A single tyrosine stands among the many leucines of the site we are looking at, a mostly helical surface on a CopG family ribbon-helix-helix protein from an unclassified Okeania.

The target sequence: MVISTTATAQKPKKNHILSIRLYKDDKKRIFELAKHYRISASEFLIRAALNKPLPNSPLITPEVKQAIEELTIETYKIMASAKELLSADATNSLLSELQDLAHKLNKLGCYLYGENGFSN

Our starting design, a 69-residue minibinder that meets it with two helices: DIEFLNALIEFSEENIEIFKGFVDAAREFLENNPQASQLEYQLYKGLKIIHDKLIKIREQALKARKKAQ

Backbone model:
């Protein structure tokens, strides 16, 4: 009986093993991402492949997440008001800065919640 | 992670200064134009909320980072 071990993506579900081959840089990035979420590389790959939620870092408290969500909502609300007042003139510095803030908040949401960020 | 919190702190600090300027300008405008429209008052209130929430994000991120150290 040959015992097979793999260094990647192994998760025991009773008797099931999945072995994969990876480029060196991809393996490095996957391990860095798994470390960031405080889970094993195999758990990270399973969650990513099945579109399951990733755990939040313990450093990213619910208070931090809620504050970012609330700012995002207010930013979009104020952008709508500013566009109405400024007649959609994109040369105004206020509208430009609001758009930049919204862009950065979308990136934070994607980091925290995946592809869609804060959902709409 | 500490890297995310550091980025969040930098993000908030940059935007606090920017939106403080907008809040101050809007306040001065309203003080000089008492007949300003309701939309202009609502814009000022929204900018104030954005500024206050940026400050709160910075405070929460600093608190979380200190807790991790």
């Amino acid at each position: 009986m040959v015992i097979s071990t793999t260094a990647t993506a192994q998760k025991p579900k009773k008797n099931h093993i999945l072995s994969i081959r990876l480029y060196k840089d991809d393996k490095k990035r996957i391990f860095e991402l798994a470390k960031h979420y405080r889970i094993s590389a195999s758990e990270f790959l399973i969650r990513a492949a099945l579109n399951k939620p990733l755990p939040n870092s313990p450093l990213i408290t619910p208070e931090v997440k809620q504050a970012i969500e609330e700012l995002t909502i207010e930013t979009y609300k104020i952008m709508a008001s500013a566009k109405e007042l400024l007649s959609a003139d994109a040369t105004n510095s206020l509208l430009s800065e609001l758009q930049d803030l919204a862009h950065k908040l979308n990136k934070l949401g994607c980091y925290l919640y995946g592809e869609n960020g804060f959902s709409n | 992670d500490i890297e995310f919190l550091n980025a969040l702190i930098e993000f908030s600090e940059e935007n606090i200064e920017i939106f403080k300027g907008f809040v101050d300008a809007a306040r001065e405008f309203l003080e000089n134009n008492p007949q300003a429209s309701q939309l202009e008052y609502q814009l000022y209130k929204g900018l104030k909320i954005i500024h206050d929430k940026l400050i709160k994000i910075r405070e929460q991120a600093l608190k979380a980072r200190k807790k991790a150290q």

All structures here are computed, and so is every verdict on whether binding rises, falls or holds; nothing is measured. Each step makes two changes to the best binder so far, the parent sequence.

## Step 1: Phe22 and Lys67

Binder Phe22 rests on target Leu94 and Glu97, while Lys67 has no lasting contact. Would ordering asparagine in place of Phe22 and arginine in place of Lys67 give us a better binder?

Result: No, an equivalent one is predicted, so we keep the starting design. Asn22 still meets Leu94 and hydrogen-bonds to Glu97, which may offset losing the ring. Arg67 only grazes target Thr61.

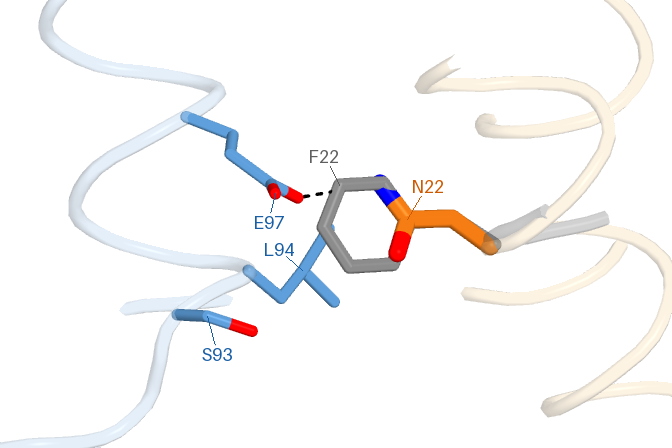
Asparagine (orange) in place of Phe22 (gray), with target Ser93, Leu94 and Glu97 (blue). Each close-up shows one of several predicted models, with close polar atoms joined by dashes; only those that persist from model to model count as bonds in the text.

## Step 2: Phe11 and Glu40

Binder Phe11 sits among target Leu101, Lys104, Leu105 and Leu108, and Glu40 touches target Leu85. Is binding worse with aspartate in place of Phe11 and glycine in place of Glu40?

Result: Yes, far worse by prediction, with no reliable bound arrangement. A carboxylate probably suits those leucines poorly, and glycine may also loosen the second helix.

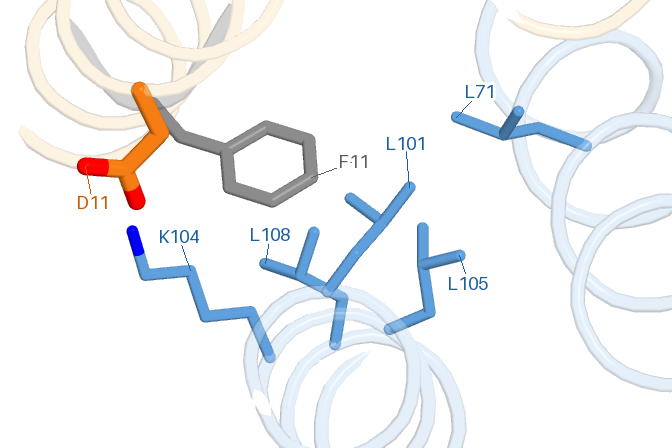
Aspartate in place of Phe11, with target Leu101, Lys104, Leu105 and Leu108.

## Step 3: Leu5 and Ala68

From opposite ends of the binder, Leu5 and Ala68 both reach Leu59 in a target loop. Does isoleucine in place of Leu5, with aspartate in place of Ala68, help or harm?

Result: Neither, really, in the model, and the parent sequence stays. Both new residues still touch Leu59, suggesting some tolerance here.

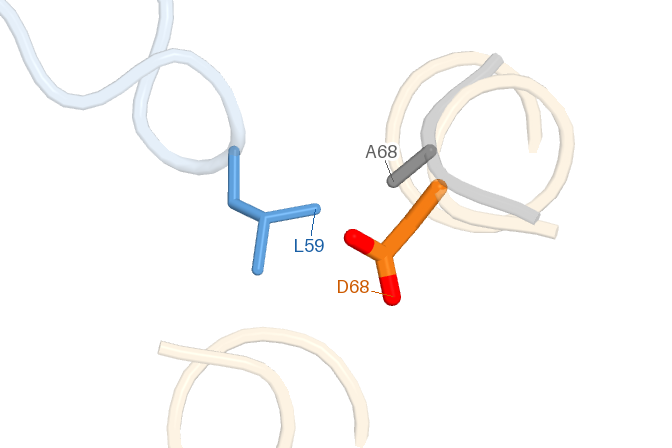
Aspartate in place of Ala68, with target Leu59.

## Step 4: Leu8 and Glu40

Binder Leu8 lies against target Ile68, and Glu40 against target Leu85. Is the binder improved by tyrosine in place of Leu8 and leucine in place of Glu40?

Result: It appears not; predicted binding worsens greatly, and the binder's placement becomes uncertain. Tyrosine may be too bulky beside Ile68, though we cannot clear Leu40 of blame.

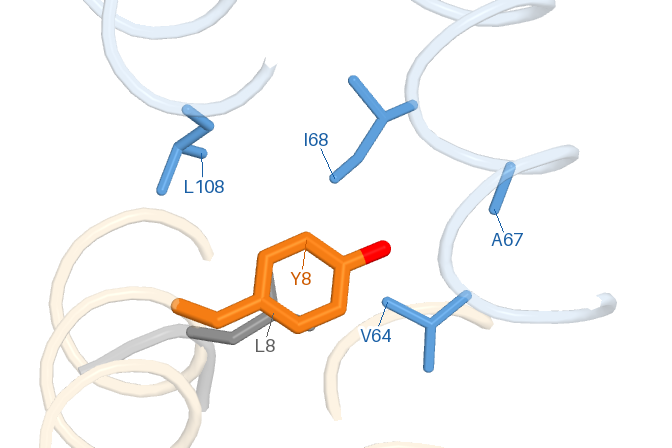
Tyrosine in place of Leu8, with target Val64, Ala67, Ile68 and Leu108.

## Step 5: Ile2 and Lys53

Binder Ile2 touches target Leu59; Lys53 leans on target Leu71 and forms a salt bridge with target Glu70. Would threonine in place of Ile2 and histidine in place of Lys53 give us a better binder?

Result: Yes, a better one is predicted, and both changes enter the parent sequence. His53 lies against Glu70 and Leu71 without the salt bridge, Thr2 merely brushes Leu59, and binder Gln60 now reaches target Val64. These contacts do not clearly explain the gain.

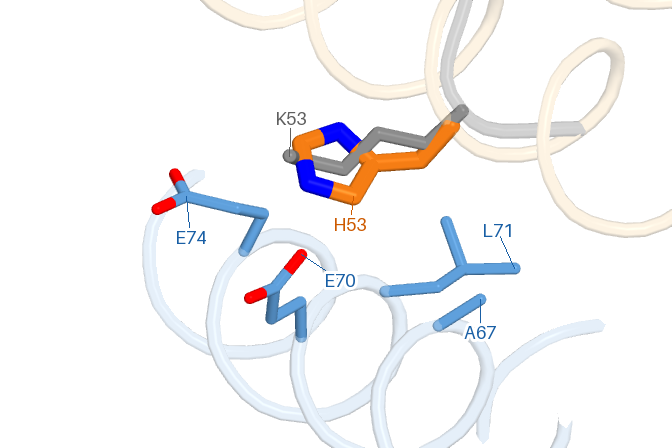
Histidine in place of Lys53, with target Ala67, Glu70, Leu71 and Glu74.

## Step 6: Phe19 and Ile50

Binder Phe19 covers target Glu97, Leu98 and Leu101, while Ile50 meets target Leu71, Thr75 and Ile78. Is binding worse with valine in place of each?

Result: Yes, it is computed to be worse. Val19 makes no lasting contact, whereas Val50 keeps Leu71 and Ile78 and trades Thr75 for target Glu74. Lost reach at position 19 seems the likelier cause.

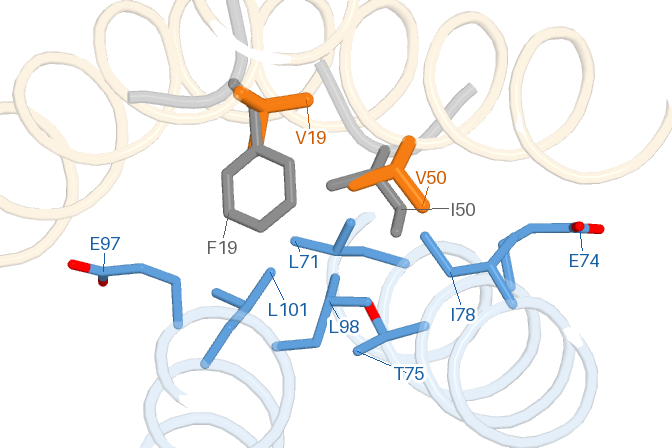
Valines in place of Phe19 and Ile50, with target Leu71, Ile78, Leu98 and Leu101.

## Step 7: Phe4 and Asn15

Binder Phe4 nestles against the site's tyrosine, Tyr111, along with target Ile60, Leu108 and Leu112; Asn15 skims target Leu101. Does tyrosine in place of Phe4, with glycine in place of Asn15, help or harm?

Result: It harms predicted binding badly. Yet Tyr4 keeps those neighbors, adds target Phe118 and hydrogen-bonds to the Leu108 backbone, while Gly15 loses touch. Contacts alone do not explain the drop; burying a hydroxyl or putting glycine in mid-helix may be costly.

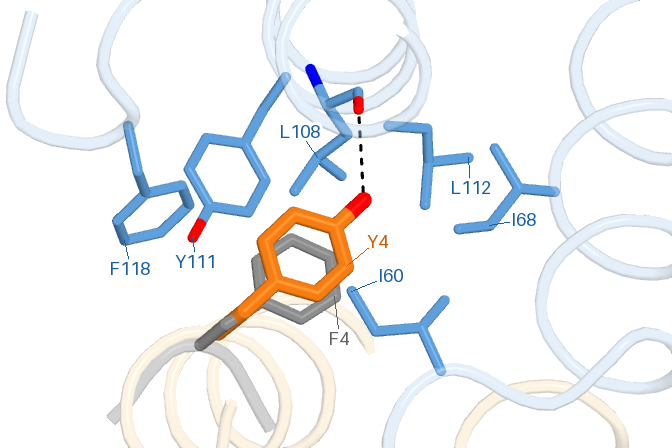
Tyrosine in place of Phe4, with target Ile60, Leu108, Tyr111, Leu112 and Phe118.

## Step 8: Leu8 and Lys56

Binder Leu8 now touches target Ile68 and Leu108; Lys56 rests on target Ala67 and pairs with target Glu70. Is the binder improved by phenylalanine in place of Leu8 and arginine in place of Lys56?

Result: It appears not; modelled binding falls sharply, with no convincing complex. Arginine preserves the charge, so suspicion falls on position 8, where another aromatic ring may crowd the interface.

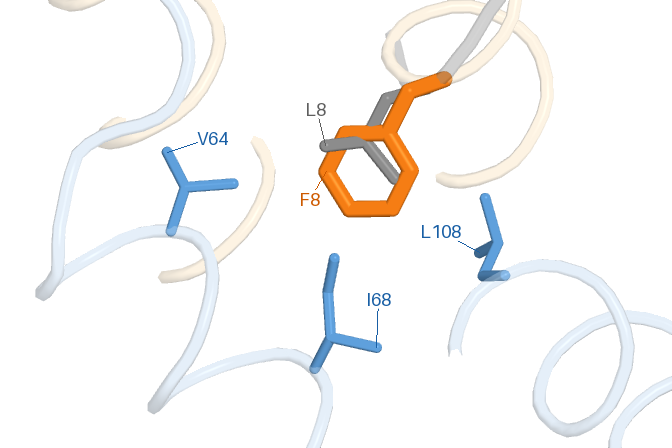
Phenylalanine in place of Leu8, overlaid on the parent's pose, with target Val64, Ile68 and Leu108.

## Step 9: Lys56 and Ala61

Binder Lys56 has its salt bridge to target Glu70, and Ala61 just reaches target Val64. Would glutamate in place of Lys56 and leucine in place of Ala61 give us a better binder?

Result: No, a much worse one is predicted, and its position is unresolved. Glu56 could repel Glu70, and leucine may not fit where alanine does.

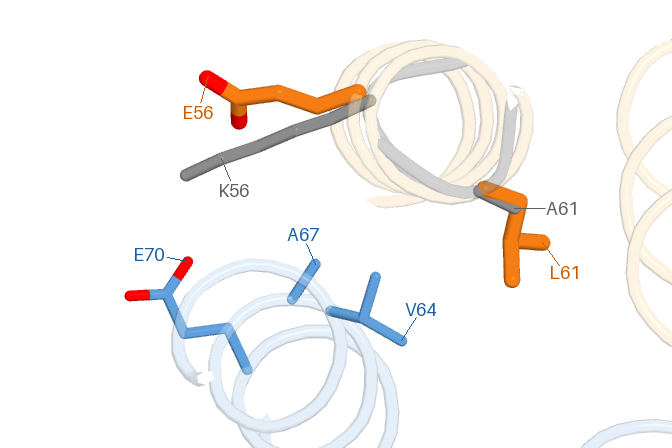
Glutamate in place of Lys56 and leucine in place of Ala61, overlaid on the parent's pose, with target Val64, Ala67 and Glu70.

## Step 10: Phe19 and Leu47

Binder Phe19 spans target Glu97, Leu98 and Leu101, and Leu47 meets target Leu94. Is binding worse with isoleucine in place of Phe19 and methionine in place of Leu47?

Result: Yes, worse in the prediction. Met47 retains Leu94, but Ile19 only brushes Leu98. Like valine, isoleucine seems unable to cover what the ring covers.

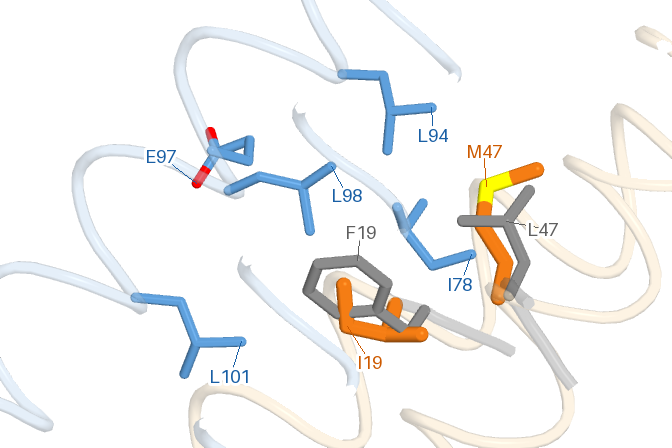
Isoleucine in place of Phe19 and methionine in place of Leu47, with target Leu94, Glu97, Leu98 and Leu101.

## Step 11: Leu5 and Phe22

Binder Leu5 touches target Leu59, and Phe22 lies over target Ser93, Leu94 and Glu97. Does alanine in place of Leu5, with asparagine in place of Phe22, help or harm?

Result: It harms computed binding severely, leaving no trustworthy placement. Since Asn22 is tolerated in step 1, shortening Leu5 looks responsible, although the parent sequence has changed in between.

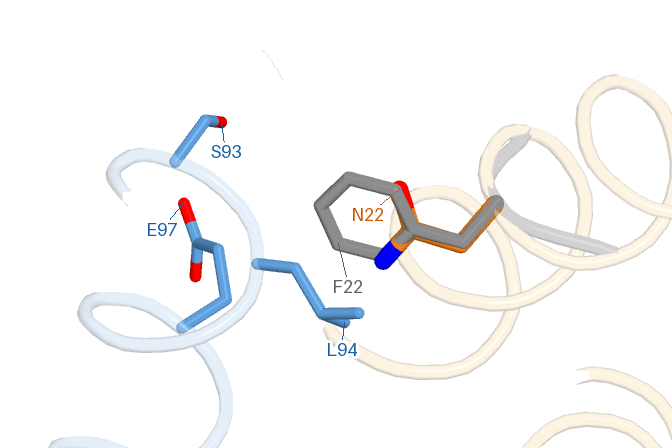
Asparagine in place of Phe22, overlaid on the parent's pose, with target Ser93, Leu94 and Glu97.

## Step 12: Glu14 and Ala64

Binder Glu14 lightly touches target Lys104, and Ala64 skims target Leu59, Thr61 and Val64. Is the binder improved by leucine in place of Glu14 and proline in place of Ala64?

Result: It appears not; predicted binding worsens. Leu14 finds no stable partner, and Pro64 settles on Leu59 while binder Ala68 loses it. Proline, lacking a backbone amide hydrogen, may distort the end of the helix.

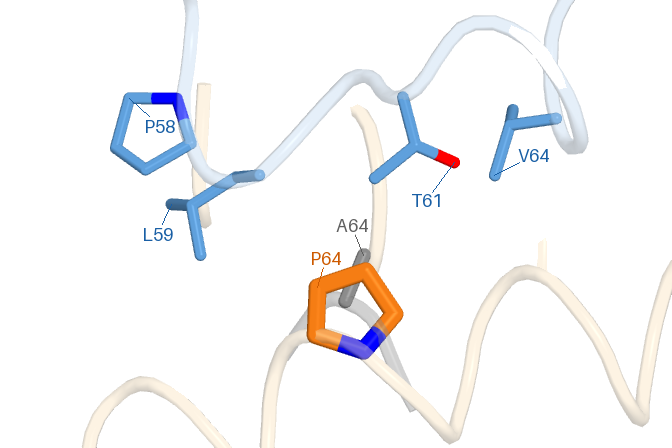
Proline in place of Ala64, with target Pro58, Leu59, Thr61 and Val64.

## Step 13: Phe19 and Leu54

Binder Phe19 sits on target Glu97, Leu98 and Leu101, and Leu54 on target Leu71. Would isoleucine in place of Phe19 and glutamine in place of Leu54 give us a better binder?

Result: No, a far worse one is expected, with no dependable bound structure. The drop exceeds that in step 10, which also has Ile19, suggesting an added cost for a polar amide beside Leu71.

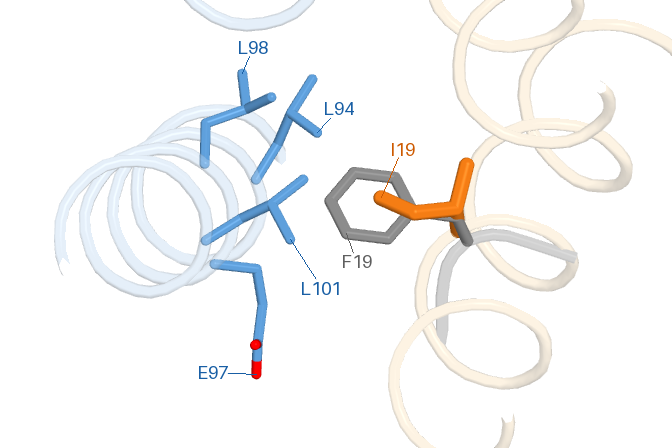
Isoleucine in place of Phe19, overlaid on the parent's pose, with target Glu97, Leu98 and Leu101.

## Step 14: Phe4 and Ala68

Binder Phe4 fits among target Ile60, Leu108, Tyr111 and Leu112, and Ala68 touches target Leu59. Is binding worse with arginine in place of Phe4 and glutamine in place of Ala68?

Result: Yes, far worse as modelled, and the binder cannot be placed with confidence. Position 68 accepts aspartate in step 3, so a charge in the hydrophobic pocket around position 4 is the likelier trouble.

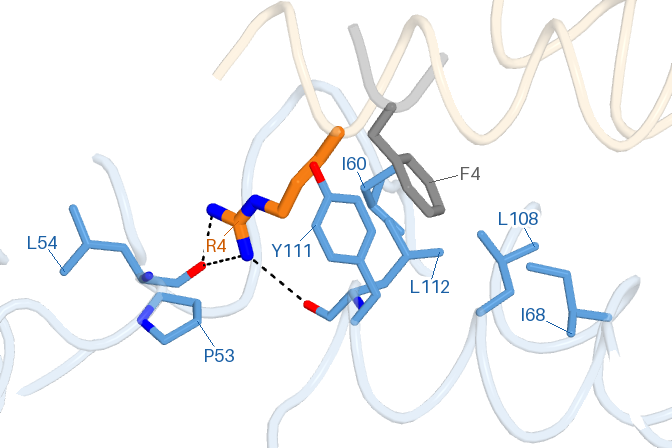
Arginine in place of Phe4, with target Ile60, Leu108, Tyr111 and Leu112.

## Step 15: Phe19 and Ile57

Binder Phe19 faces target Glu97, Leu98 and Leu101, while Ile57 presses on target Ala67, Ile68 and Leu71. Does tyrosine in place of Phe19, with phenylalanine in place of Ile57, help or harm?

Result: It harms predicted binding greatly, and no credible complex emerges. Both side chains grow, so either may overfill its space.

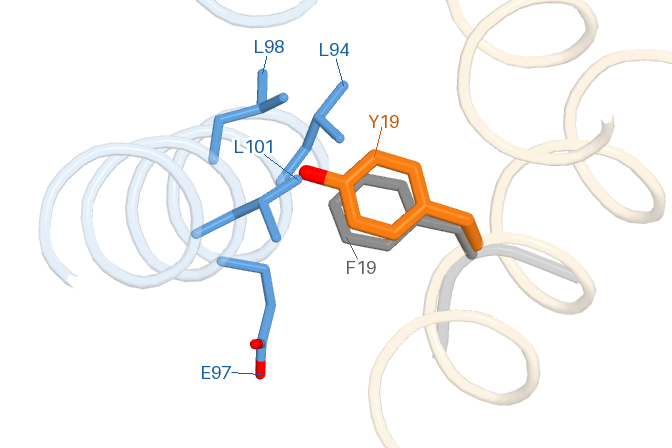
Tyrosine in place of Phe19, overlaid on the parent's pose, with target Glu97, Leu98 and Leu101.

## Step 16: Lys56 and Ala64

Binder Lys56 contacts target Ala67 and Glu70, and Ala64 grazes target Leu59, Thr61 and Val64. Is the binder improved by tyrosine in place of Lys56 and asparagine in place of Ala64?

Result: It appears so in the prediction, and both changes are kept. Tyr56 rests on Ala67, giving up the salt bridge, while Asn64 lies against Leu59 and hydrogen-bonds to its backbone. Among other shifts, binder Glu14 gains a salt bridge with target Lys104, and binder Leu47 leaves target Leu94. Securing the loop may help, but neither change is tested alone.

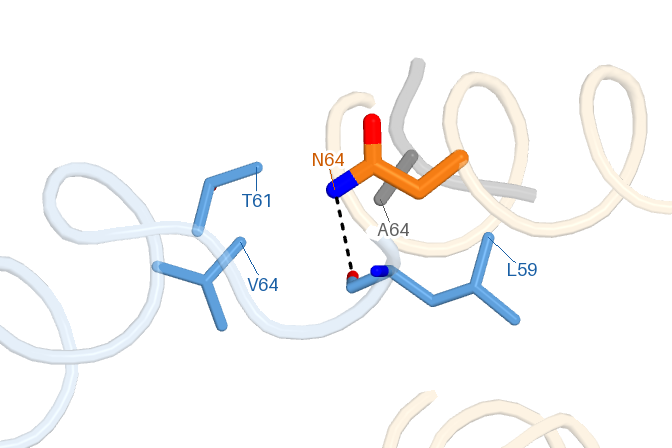
Asparagine in place of Ala64, with target Leu59, Thr61 and Val64.

## What the target wants

The best design carries Thr2, His53, Tyr56 and Asn64, has a confidently modelled interface, and is predicted to bind far better than the start.

Its sequence: DTEFLNALIEFSEENIEIFKGFVDAAREFLENNPQASQLEYQLYKGLKIIHDHLIYIREQALKNRKKAQ

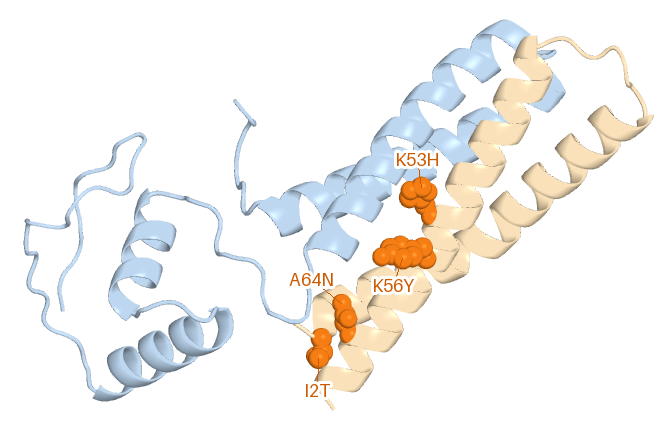
The whole final complex, with the target pale blue, the binder pale orange and side chains that differ from the start as orange spheres.

Because the changes come in pairs, lessons about single positions are inferences. On the binder's first helix, the predictions favor phenylalanines at 4, 11 and 19 along the target's leucine-rich stretch from Leu98 to Leu112, with leucine at 8 and leucine or isoleucine at 5. On the second, they favor medium aliphatic side chains at 50, 54 and 57 around target Leu71.

Around this core, they favor histidine at binder position 53, which ends up hydrogen-bonded to target Glu70, together with threonine at 2, and tyrosine at 56 together with an asparagine at 64 that reaches the target's loop backbone. Neither salt bridge to Glu70 appears essential. The predictions argue against charged or polar groups in the binder's hydrophobic face, rings at 8 or 57, shorter side chains at 5 or 19, glutamate at 56, and glycine or proline within the helices.